# Mutations at the interface of a minibinder and a bacterial Dabb family protein

The target is a bacterial protein of the Dabb family, or possibly one domain of it, and the binder is an 88-residue minibinder.

Target sequence: MIRHVIMLKLHEFADGCDKQTNARRVKEMMEAMRGNVAGLHSFEVGINQLDGPQAFDVVLISTLESWEALEAYRVHPLHLEVVELLKKVRSDRVVVDWEIAAT

Starting binder sequence: GYREKGRKLLKRIKEKYEPNENYTARDLRPLKPSPIAMSLGGGSTVAVYYDKKKDLYLVVELDKDYDLDIYVVDEEDFEEFKNLIENR

Folding the sequences together gives this model.
């Protein structure tokens, strides 16, 4: 199994909305993927609640069945809708992908 | 290897076609079956889709910067890319 973790920093204002509104929009659109993408097993989205100079704004923690499932996930239409929103509202993105044991 | 072949095919697609400005991720949502996809390395992923209702063959790229490009291609170019992905 593959653990896929993304952290996003959002613009203070983008796409007609403030950061707090855009964080909720991002979370809602990510939640639409839950149970609707083959090979996506676990899925958690968090919005940061503690400010700080190094704090990011949104985290996605997910598990995919395989490296091939991650490839398909990247271009899955629901994920591509998330990507389109993120291009408008995110100022930074970091990612870690690694193999974990299936338990 | 297949990634280099995939990058060469994508280069030919980009030389022959312009990204379709009227196709978006939402237009891909109803398409079946699930995407046939392959990583090209360097953070780029390619997929092929057939839009049965419109009879359109699509090559889709999500690059390392999360730029989404959707190309409407002829059947020959589509089949060449699809065969590469399926036989990797």
């Amino acid at each position: 199994m593959i653990r896929h973790v993304i952290m996003l920093k959002l613009h203070e204002f983008a796409d007609g909305c403030d950061k707090q509104t855009n964080a909720r929009r991002v979370k809602e659109m990510m939640e639409a993927m839950r149970g609707n993408v083959a090979g996506l097993h676990s899925f958690e989205v968090g919005i940061n609640q503690l400010d700080g100079p190094q704090a990011f704004d949104v985290v996605l923690i997910s598990t995919l069945e395989s490296w091939e499932a991650l490839e398909a996930y990247r271009v899955h239409p629901l994920h591509l809708e998330v990507v389109e929103l993120l291009k408008k509202v995110r100022s930074d993105r970091v990612v870690v992908d690694w193999e974990i044991a299936a338990t | 290897g297949y990634r280099e072949k995939g990058r060469k095919l994508l280069k030919r697609i980009k030389e022959k076609y312009e990204p379709n400005e009227n196709y978006t991720a939402r237009d891909l949502r109803p398409l079946k079956p699930s995407p046939i996809a392959m990583s090209l390395g360097g953070g780029s992923t390619v997929a092929v889709y057939y839009d049965k209702k419109k009879d359109l063959y699509l090559v889709v790229e999500l690059d390392k910067d999360y730029d989404l490009d959707i190309y409407v291609v002829d059947e020959e170019d589509f089949e060449e890319f699809k065969n590469l992905i399926e036989n990797r």

The site is a mostly helical stretch of the target from Glu68 to Lys87, with Arg90 and Arg93 alongside. It mixes nonpolar residues (Val75, Pro77, Leu78, Leu80, Val83) with charged ones (Glu71, Arg74, Glu81, Glu84, Lys87). The binder meets it mainly with helix 2 and four strands. All structures and binding effects described here are computed, not measured.

Every mutation is in the binder, and each variant is built on and compared with the best design so far, initially the starting sequence.

## The binder's strands and helix 2

The variant with T45Y and L68F looks like a wash in predicted binding. On binder strand 2, Thr45 hydrogen-bonds to target Arg74 and rests against Val75; tyrosine gives up both interactions, lying against Arg74 and Glu71. On strand 4, Phe68 adds target Val83 to leucine's contacts with Leu80 and Glu84. A loss and a gain may cancel, and neither mutation is kept.

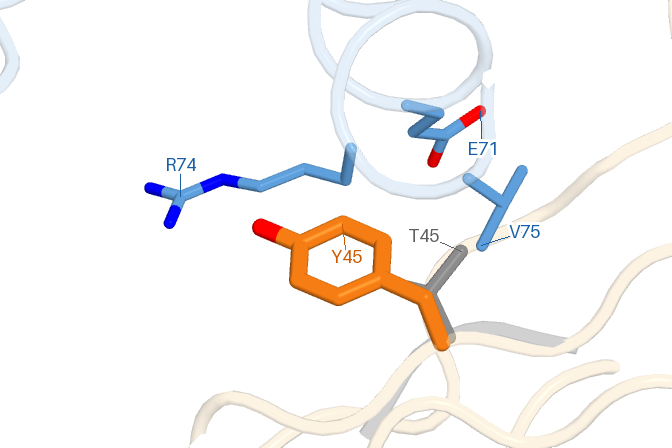
T45Y near target Glu71, Arg74 and Val75, with the old side chain gray, the new one orange and target residues blue. Dashes in these pictures mark polar contacts in a single prediction; a bond that most other predictions lack is treated as absent in the text.

The predicted affinity conferred by Y49R, L62S and D67S falls far below that of the starting design, and no reliable complex emerges. Originally, binder Tyr49 covers target Pro77 and hydrogen-bonds to the Val75 backbone, binder Leu62 nestles against Arg74, Leu80 and Val83, and binder Asp67 pairs with Lys87. Removing two hydrophobic side chains and a salt bridge together is plausibly too much, though no single mutation can be blamed.

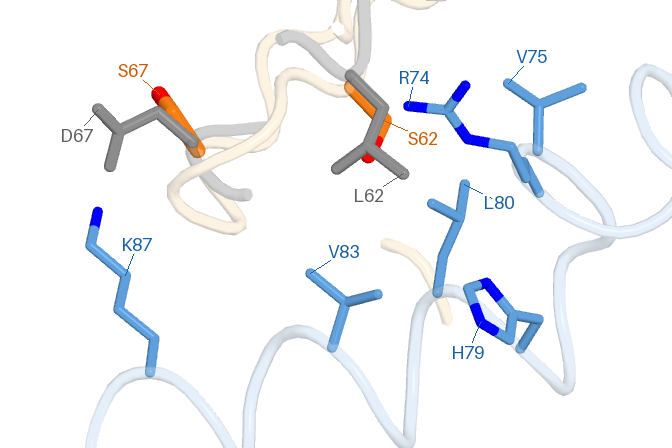
L62S and D67S with target Arg74, Leu80, Val83 and Lys87.

A25N and R26E, applied together in helix 2, yield a looser predicted binder. The binder's small Ala25 fits against target Leu80, Glu81 and Glu84, with a backbone hydrogen bond to the last, whereas asparagine retains only Leu80. Binder Glu26 loses arginine's salt bridge to Glu81. Crowding at 25 or an acid facing an acidic surface could each explain the result.

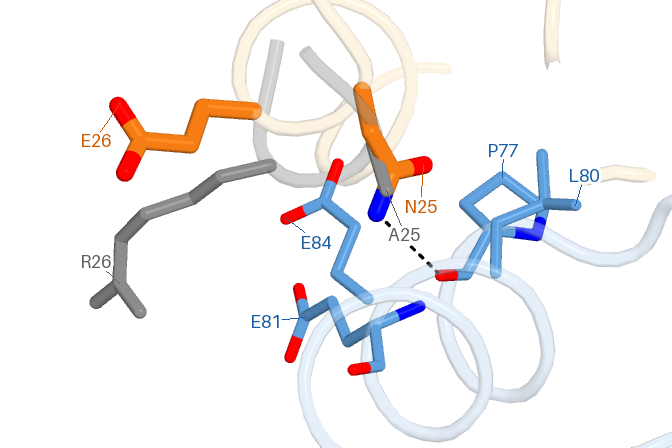
A25N and R26E with target Leu80, Glu81 and Glu84.

The R26K mutant looks about even with the starting design in the prediction. Lysine still touches target Glu81 but does not form the salt bridge, so that ion pair appears dispensable here. Arginine stays.

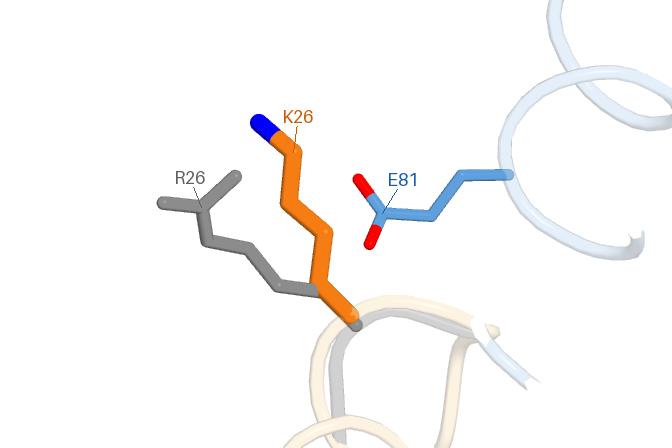
R26K beside target Glu81.

The computed affinity conferred by D67Q roughly equals that of the best design so far. On binder strand 4, glutamine replaces the salt bridge to target Lys87 with a hydrogen bond, and binder Asp65 loses its backbone bond to that lysine. A neutral polar partner seems adequate, but the mutation is not adopted.

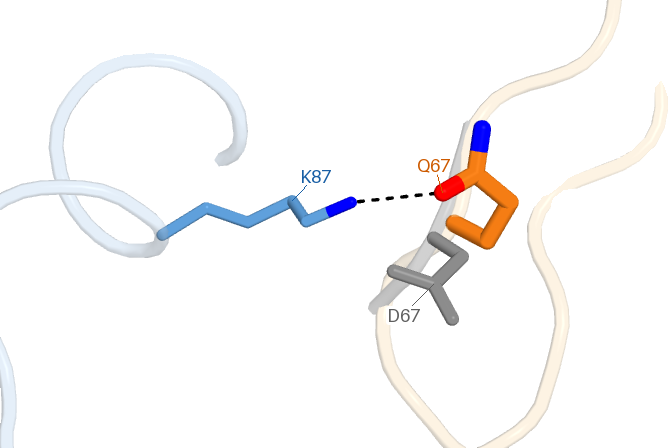
D67Q beside target Lys87.

L62I, on strand 3, yields a weaker binder in the model. Isoleucine keeps target Arg74 and Val83 but misses Leu80, and the binder's Arg26 salt bridge and Asp65 bond to Lys87 also lapse. Because the two side chains are isomers, shape is the likely cause: branching close to the backbone may suit this spot poorly.

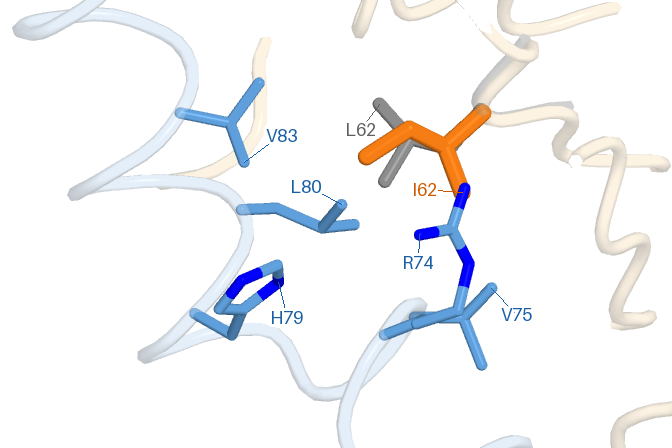
L62I among target Arg74, Leu80 and Val83.

The variant with L28K and R88H is predicted to be a step backward, and its placement on the target is uncertain. In the starting design, binder Leu28 in helix 2 lies on target Pro77, and the binder's terminal Arg88 forms a salt bridge with Glu71. Lysine puts a charge at a nonpolar contact and histidine largely removes one from an ion pair; either could be responsible.

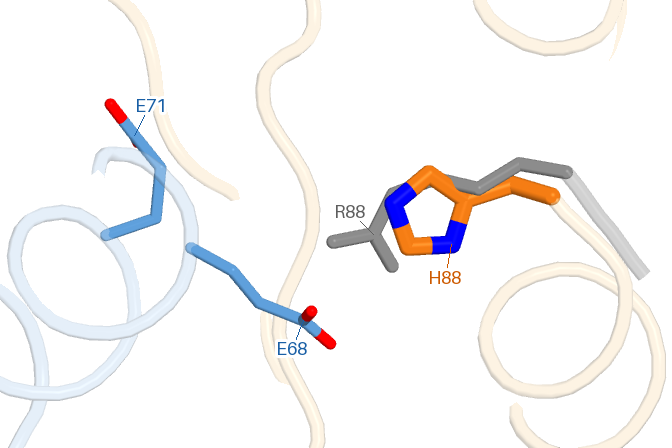
R88H near target Glu68 and Glu71.

## The binder's loop at 35 and the surface around target Val75

The predicted affinity conferred by P35V exceeds that of the starting design. The contacts do not explain this: neither proline nor valine touches the target steadily at this stage, and the salt bridge from binder Arg26 disappears. Releasing proline's backbone constraint may let the loop settle more favorably. This variant becomes the best design so far.

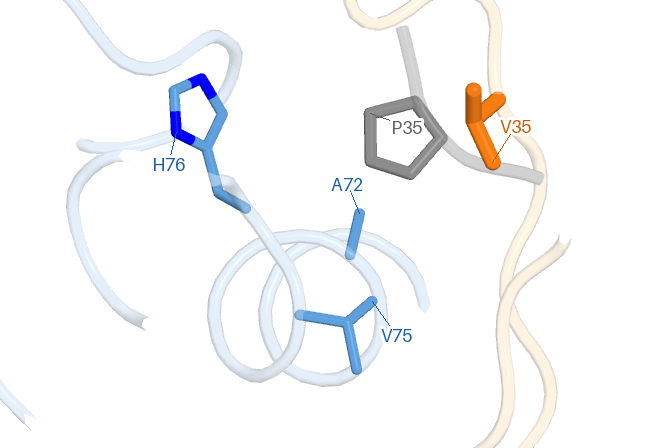
P35V near target Ala72, Val75 and His76.

L62Y, applied to this binder, is predicted to loosen binding greatly. Leucine sits against target Arg74, Leu80 and Val83, but with tyrosine the model finds no dependable docking. A bulky, hydroxyl-tipped ring probably does not fit, in keeping with the sensitivity to shape suggested by L62I.

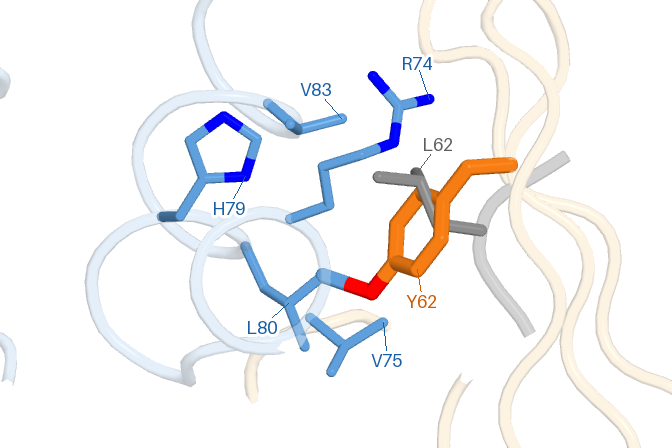
L62Y among target Arg74, Leu80 and Val83.

The L28Y mutant looks like a large step backward in the prediction. Tyrosine keeps leucine's contact with target Pro77, reaches Leu80 and hydrogen-bonds to the Val75 backbone. However, binder Tyr49 loses its own hold on Val75 and Pro77, and binder Arg29 leaves Leu78. The new ring appears to gain contacts by displacing its neighbors.

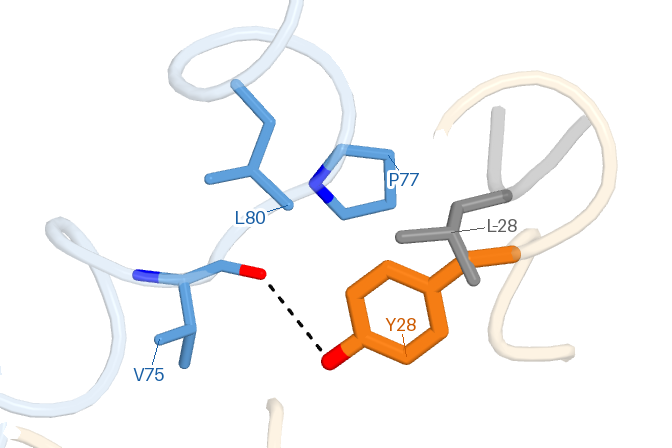
L28Y with target Val75, Pro77 and Leu80.

The computed affinity conferred by A37R, Y49Q and L62F trails that of the best design so far by a wide margin, with no credible binding geometry. On binder strand 1, Ala37 only grazes target Glu71, Ala72 and Val75, and arginine may be too large there. The variant also removes the ring over Pro77 and again puts an aromatic at 62. These effects cannot be separated.

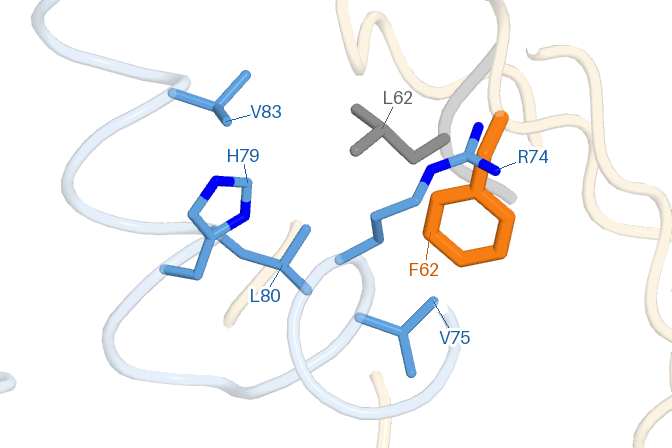
L62F among target Arg74, Leu80 and Val83.

## Binder strand 4 and the patches at target Val83 and Pro77

Y66R and L68I, applied together on strand 4, yield a tighter predicted binder. Ile68 adds target Val83 to leucine's contacts with Leu80 and Glu84, which may improve hydrophobic packing. Arg66 stays against Val83 and Arg93, but loses tyrosine's His79 contact and its hydrogen bond to Arg93. It also brings positive charge near target Arg74 and Arg93, so its contacts suggest no obvious benefit. Both mutations are carried forward.

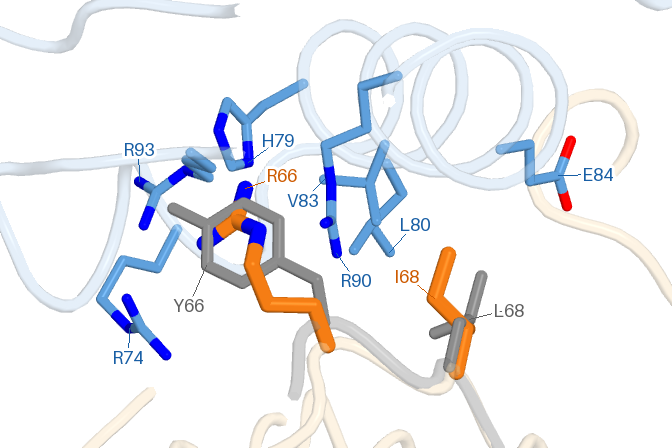
Y66R and L68I with target Arg74, Leu80, Val83, Glu84 and Arg93.

The Y49F mutant looks like a wash in modelled binding. Phenylalanine still covers target Pro77 but cannot hydrogen-bond to the Val75 backbone, while binder Ala25 regains a backbone bond to Glu84 that the preceding variant had lost. The hydroxyl thus appears optional. The best design so far is unchanged.

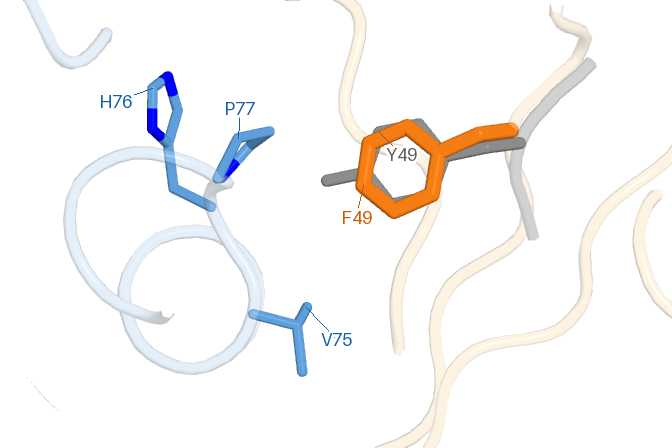
Y49F with target Val75, His76 and Pro77.

The predicted affinity conferred by the reversion I68L trails that of the best design so far. Leucine loses target Val83, and the contacts recovered by binder Ala25 and Leu62 evidently do not compensate. This variant isolates position 68: with Arg66 present, isoleucine is preferred, probably because its shape fits better against Leu80 and Val83.

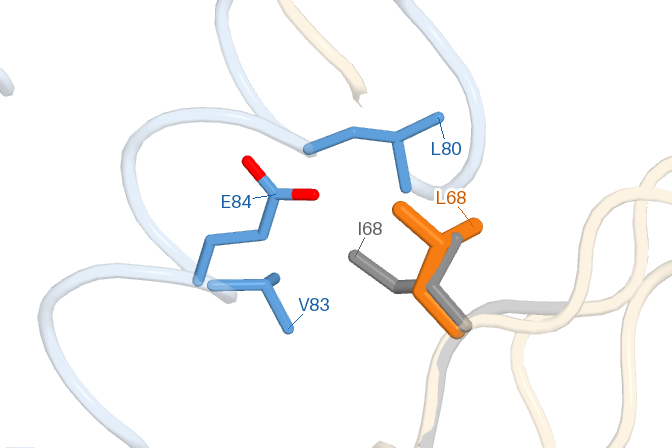
I68L with target Leu80, Val83 and Glu84.

R26K and I68L, applied together, yield a much looser binder in the model. Leu68 again misses target Val83, Lys26 lacks the salt bridge to Glu81 that arginine makes in the current design, and binder Val35 loses a contact it now has with Ala72. R26K alone was neutral earlier, so the ion pair may matter more once packing at 68 is weakened.

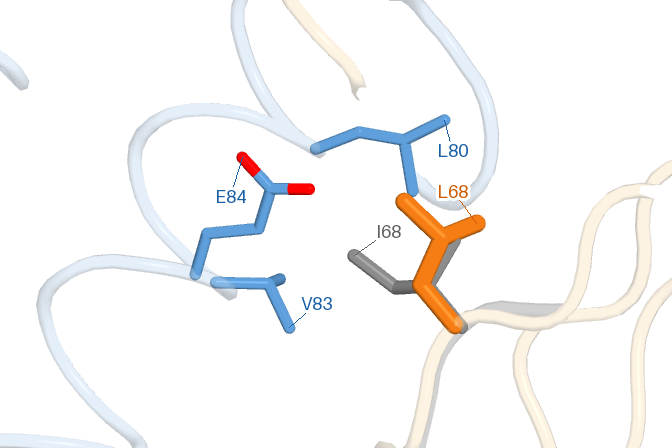
I68L, in the variant that also carries R26K, with target Leu80, Val83 and Glu84.

The variant with K32A, Y49F and F78Y is predicted to be an improvement. In binder helix 2, Lys32 only brushes target Asn36 and His76, whereas alanine settles against His76 and Pro77. Phe49 keeps Pro77 without the hydrogen bond, and position 78, in binder helix 3, makes no lasting target contact with either ring. Since Y49F alone was neutral, closer approach at 32 is a plausible explanation, although no variant isolates it. All three mutations are retained.

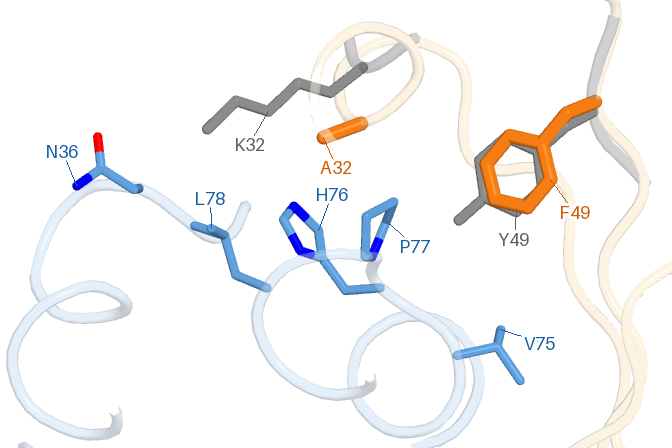
Y49F and K32A with target Val75, His76 and Pro77.

## The target's glutamates and Arg74

The computed affinity conferred by T24N and R26H about matches that of the best design so far. Before and after, binder position 24 scarcely reaches target Glu84, and position 26 scarcely reaches Glu81. Both appear peripheral in this design, and neither mutation is kept.

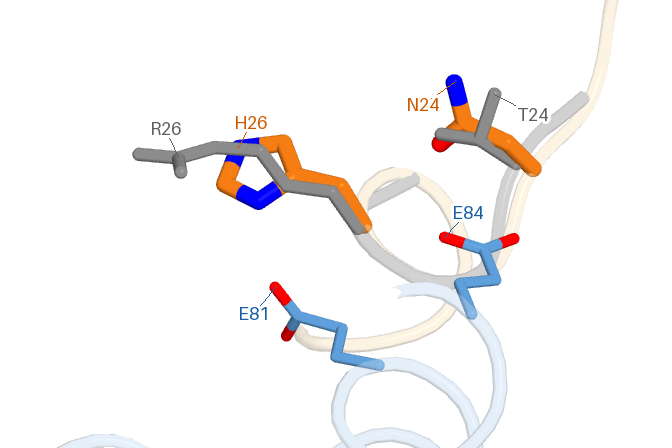
T24N and R26H near target Glu81 and Glu84.

T45I, on strand 2, yields a looser predicted binder. Isoleucine keeps threonine's packing with target Arg74 and Val75 and adds Glu71, but has no hydroxyl to bond to Arg74. That bond probably outweighs the added contact. T45Y also lost it without a net penalty, but there L68F may have compensated.

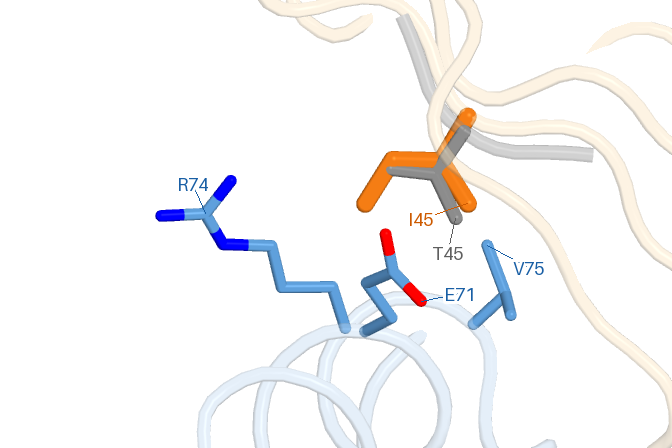
T45I with target Glu71, Arg74 and Val75.

The variant with L28E and R88Q looks like a major setback in the prediction, which gives no trustworthy complex. Glutamate replaces the binder leucine on target Pro77, close to an already acidic surface, and glutamine cannot reproduce the salt bridge to Glu71. As with L28K and R88H, the two positions change together and their contributions remain unresolved.

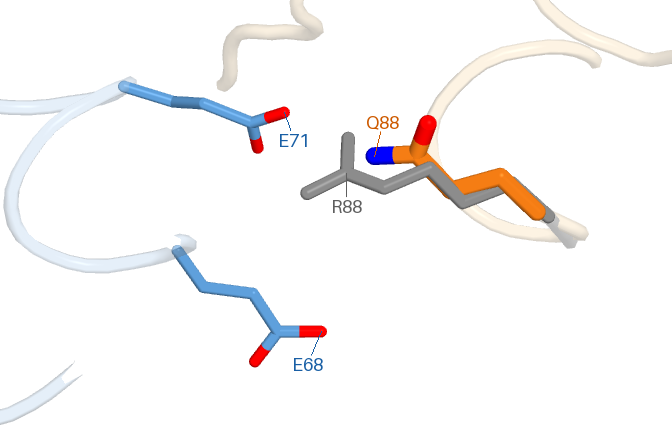
R88Q near target Glu68 and Glu71, with the variant laid onto the earlier design's pose.

## The resulting design

The best design overall carries K32A, P35V, Y49F, Y66R, L68I and F78Y. It is predicted to bind far better than the starting design, with a confidently modelled interface in which binder Val35 lies against target Ala72 and His76.

Final binder sequence: GYREKGRKLLKRIKEKYEPNENYTARDLRPLAPSVIAMSLGGGSTVAVFYDKKKDLYLVVELDKDRDIDIYVVDEEDYEEFKNLIENR

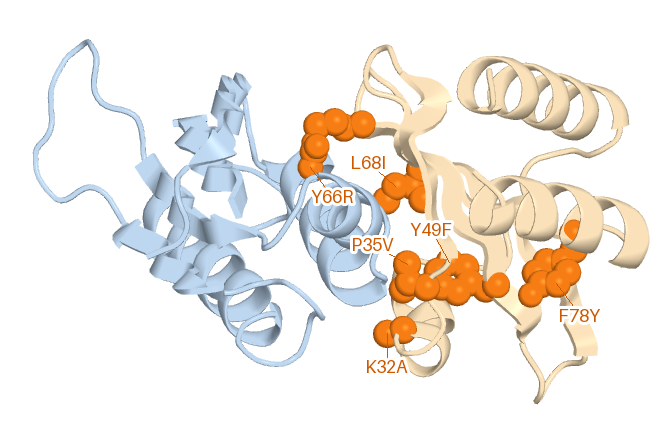
The whole final complex, with the target pale blue, the binder pale orange and side chains that differ from the start as orange spheres.

## What the target wants from a binder

The predictions favor closely fitted nonpolar side chains on two target patches. Around Val75, His76 and Pro77, the binder uses leucine at 28, alanines at 32 and 47, valine at 35, and either phenylalanine or tyrosine at 49. Around Leu80 and Val83, it uses alanine at 25 and isoleucine at 68. Nearby, position 62 favors leucine over both isoleucine and tyrosine, although in the final model it contacts only Arg74.

Among polar contacts, the predictions favor threonine at binder position 45 for its hydrogen bond to target Arg74, while Lys87 accepts aspartate or glutamine at binder position 67. Binder Arg29 and Arg88 pair with target Glu81 and Glu71, but neither is tested alone, nor is binder Arg66. Binder positions 24 and 26 tolerate some polar substitutions, with tolerance at 26 depending on the rest of the design.

The predictions argue against large rings at binder positions 28 and 62 and, less certainly because the mutations came in combination, against charge at 28, loss of the ring at 49, and asparagine at 25 with glutamate at 26. Added contacts are not enough if they displace a neighbor or sacrifice a useful hydrogen bond.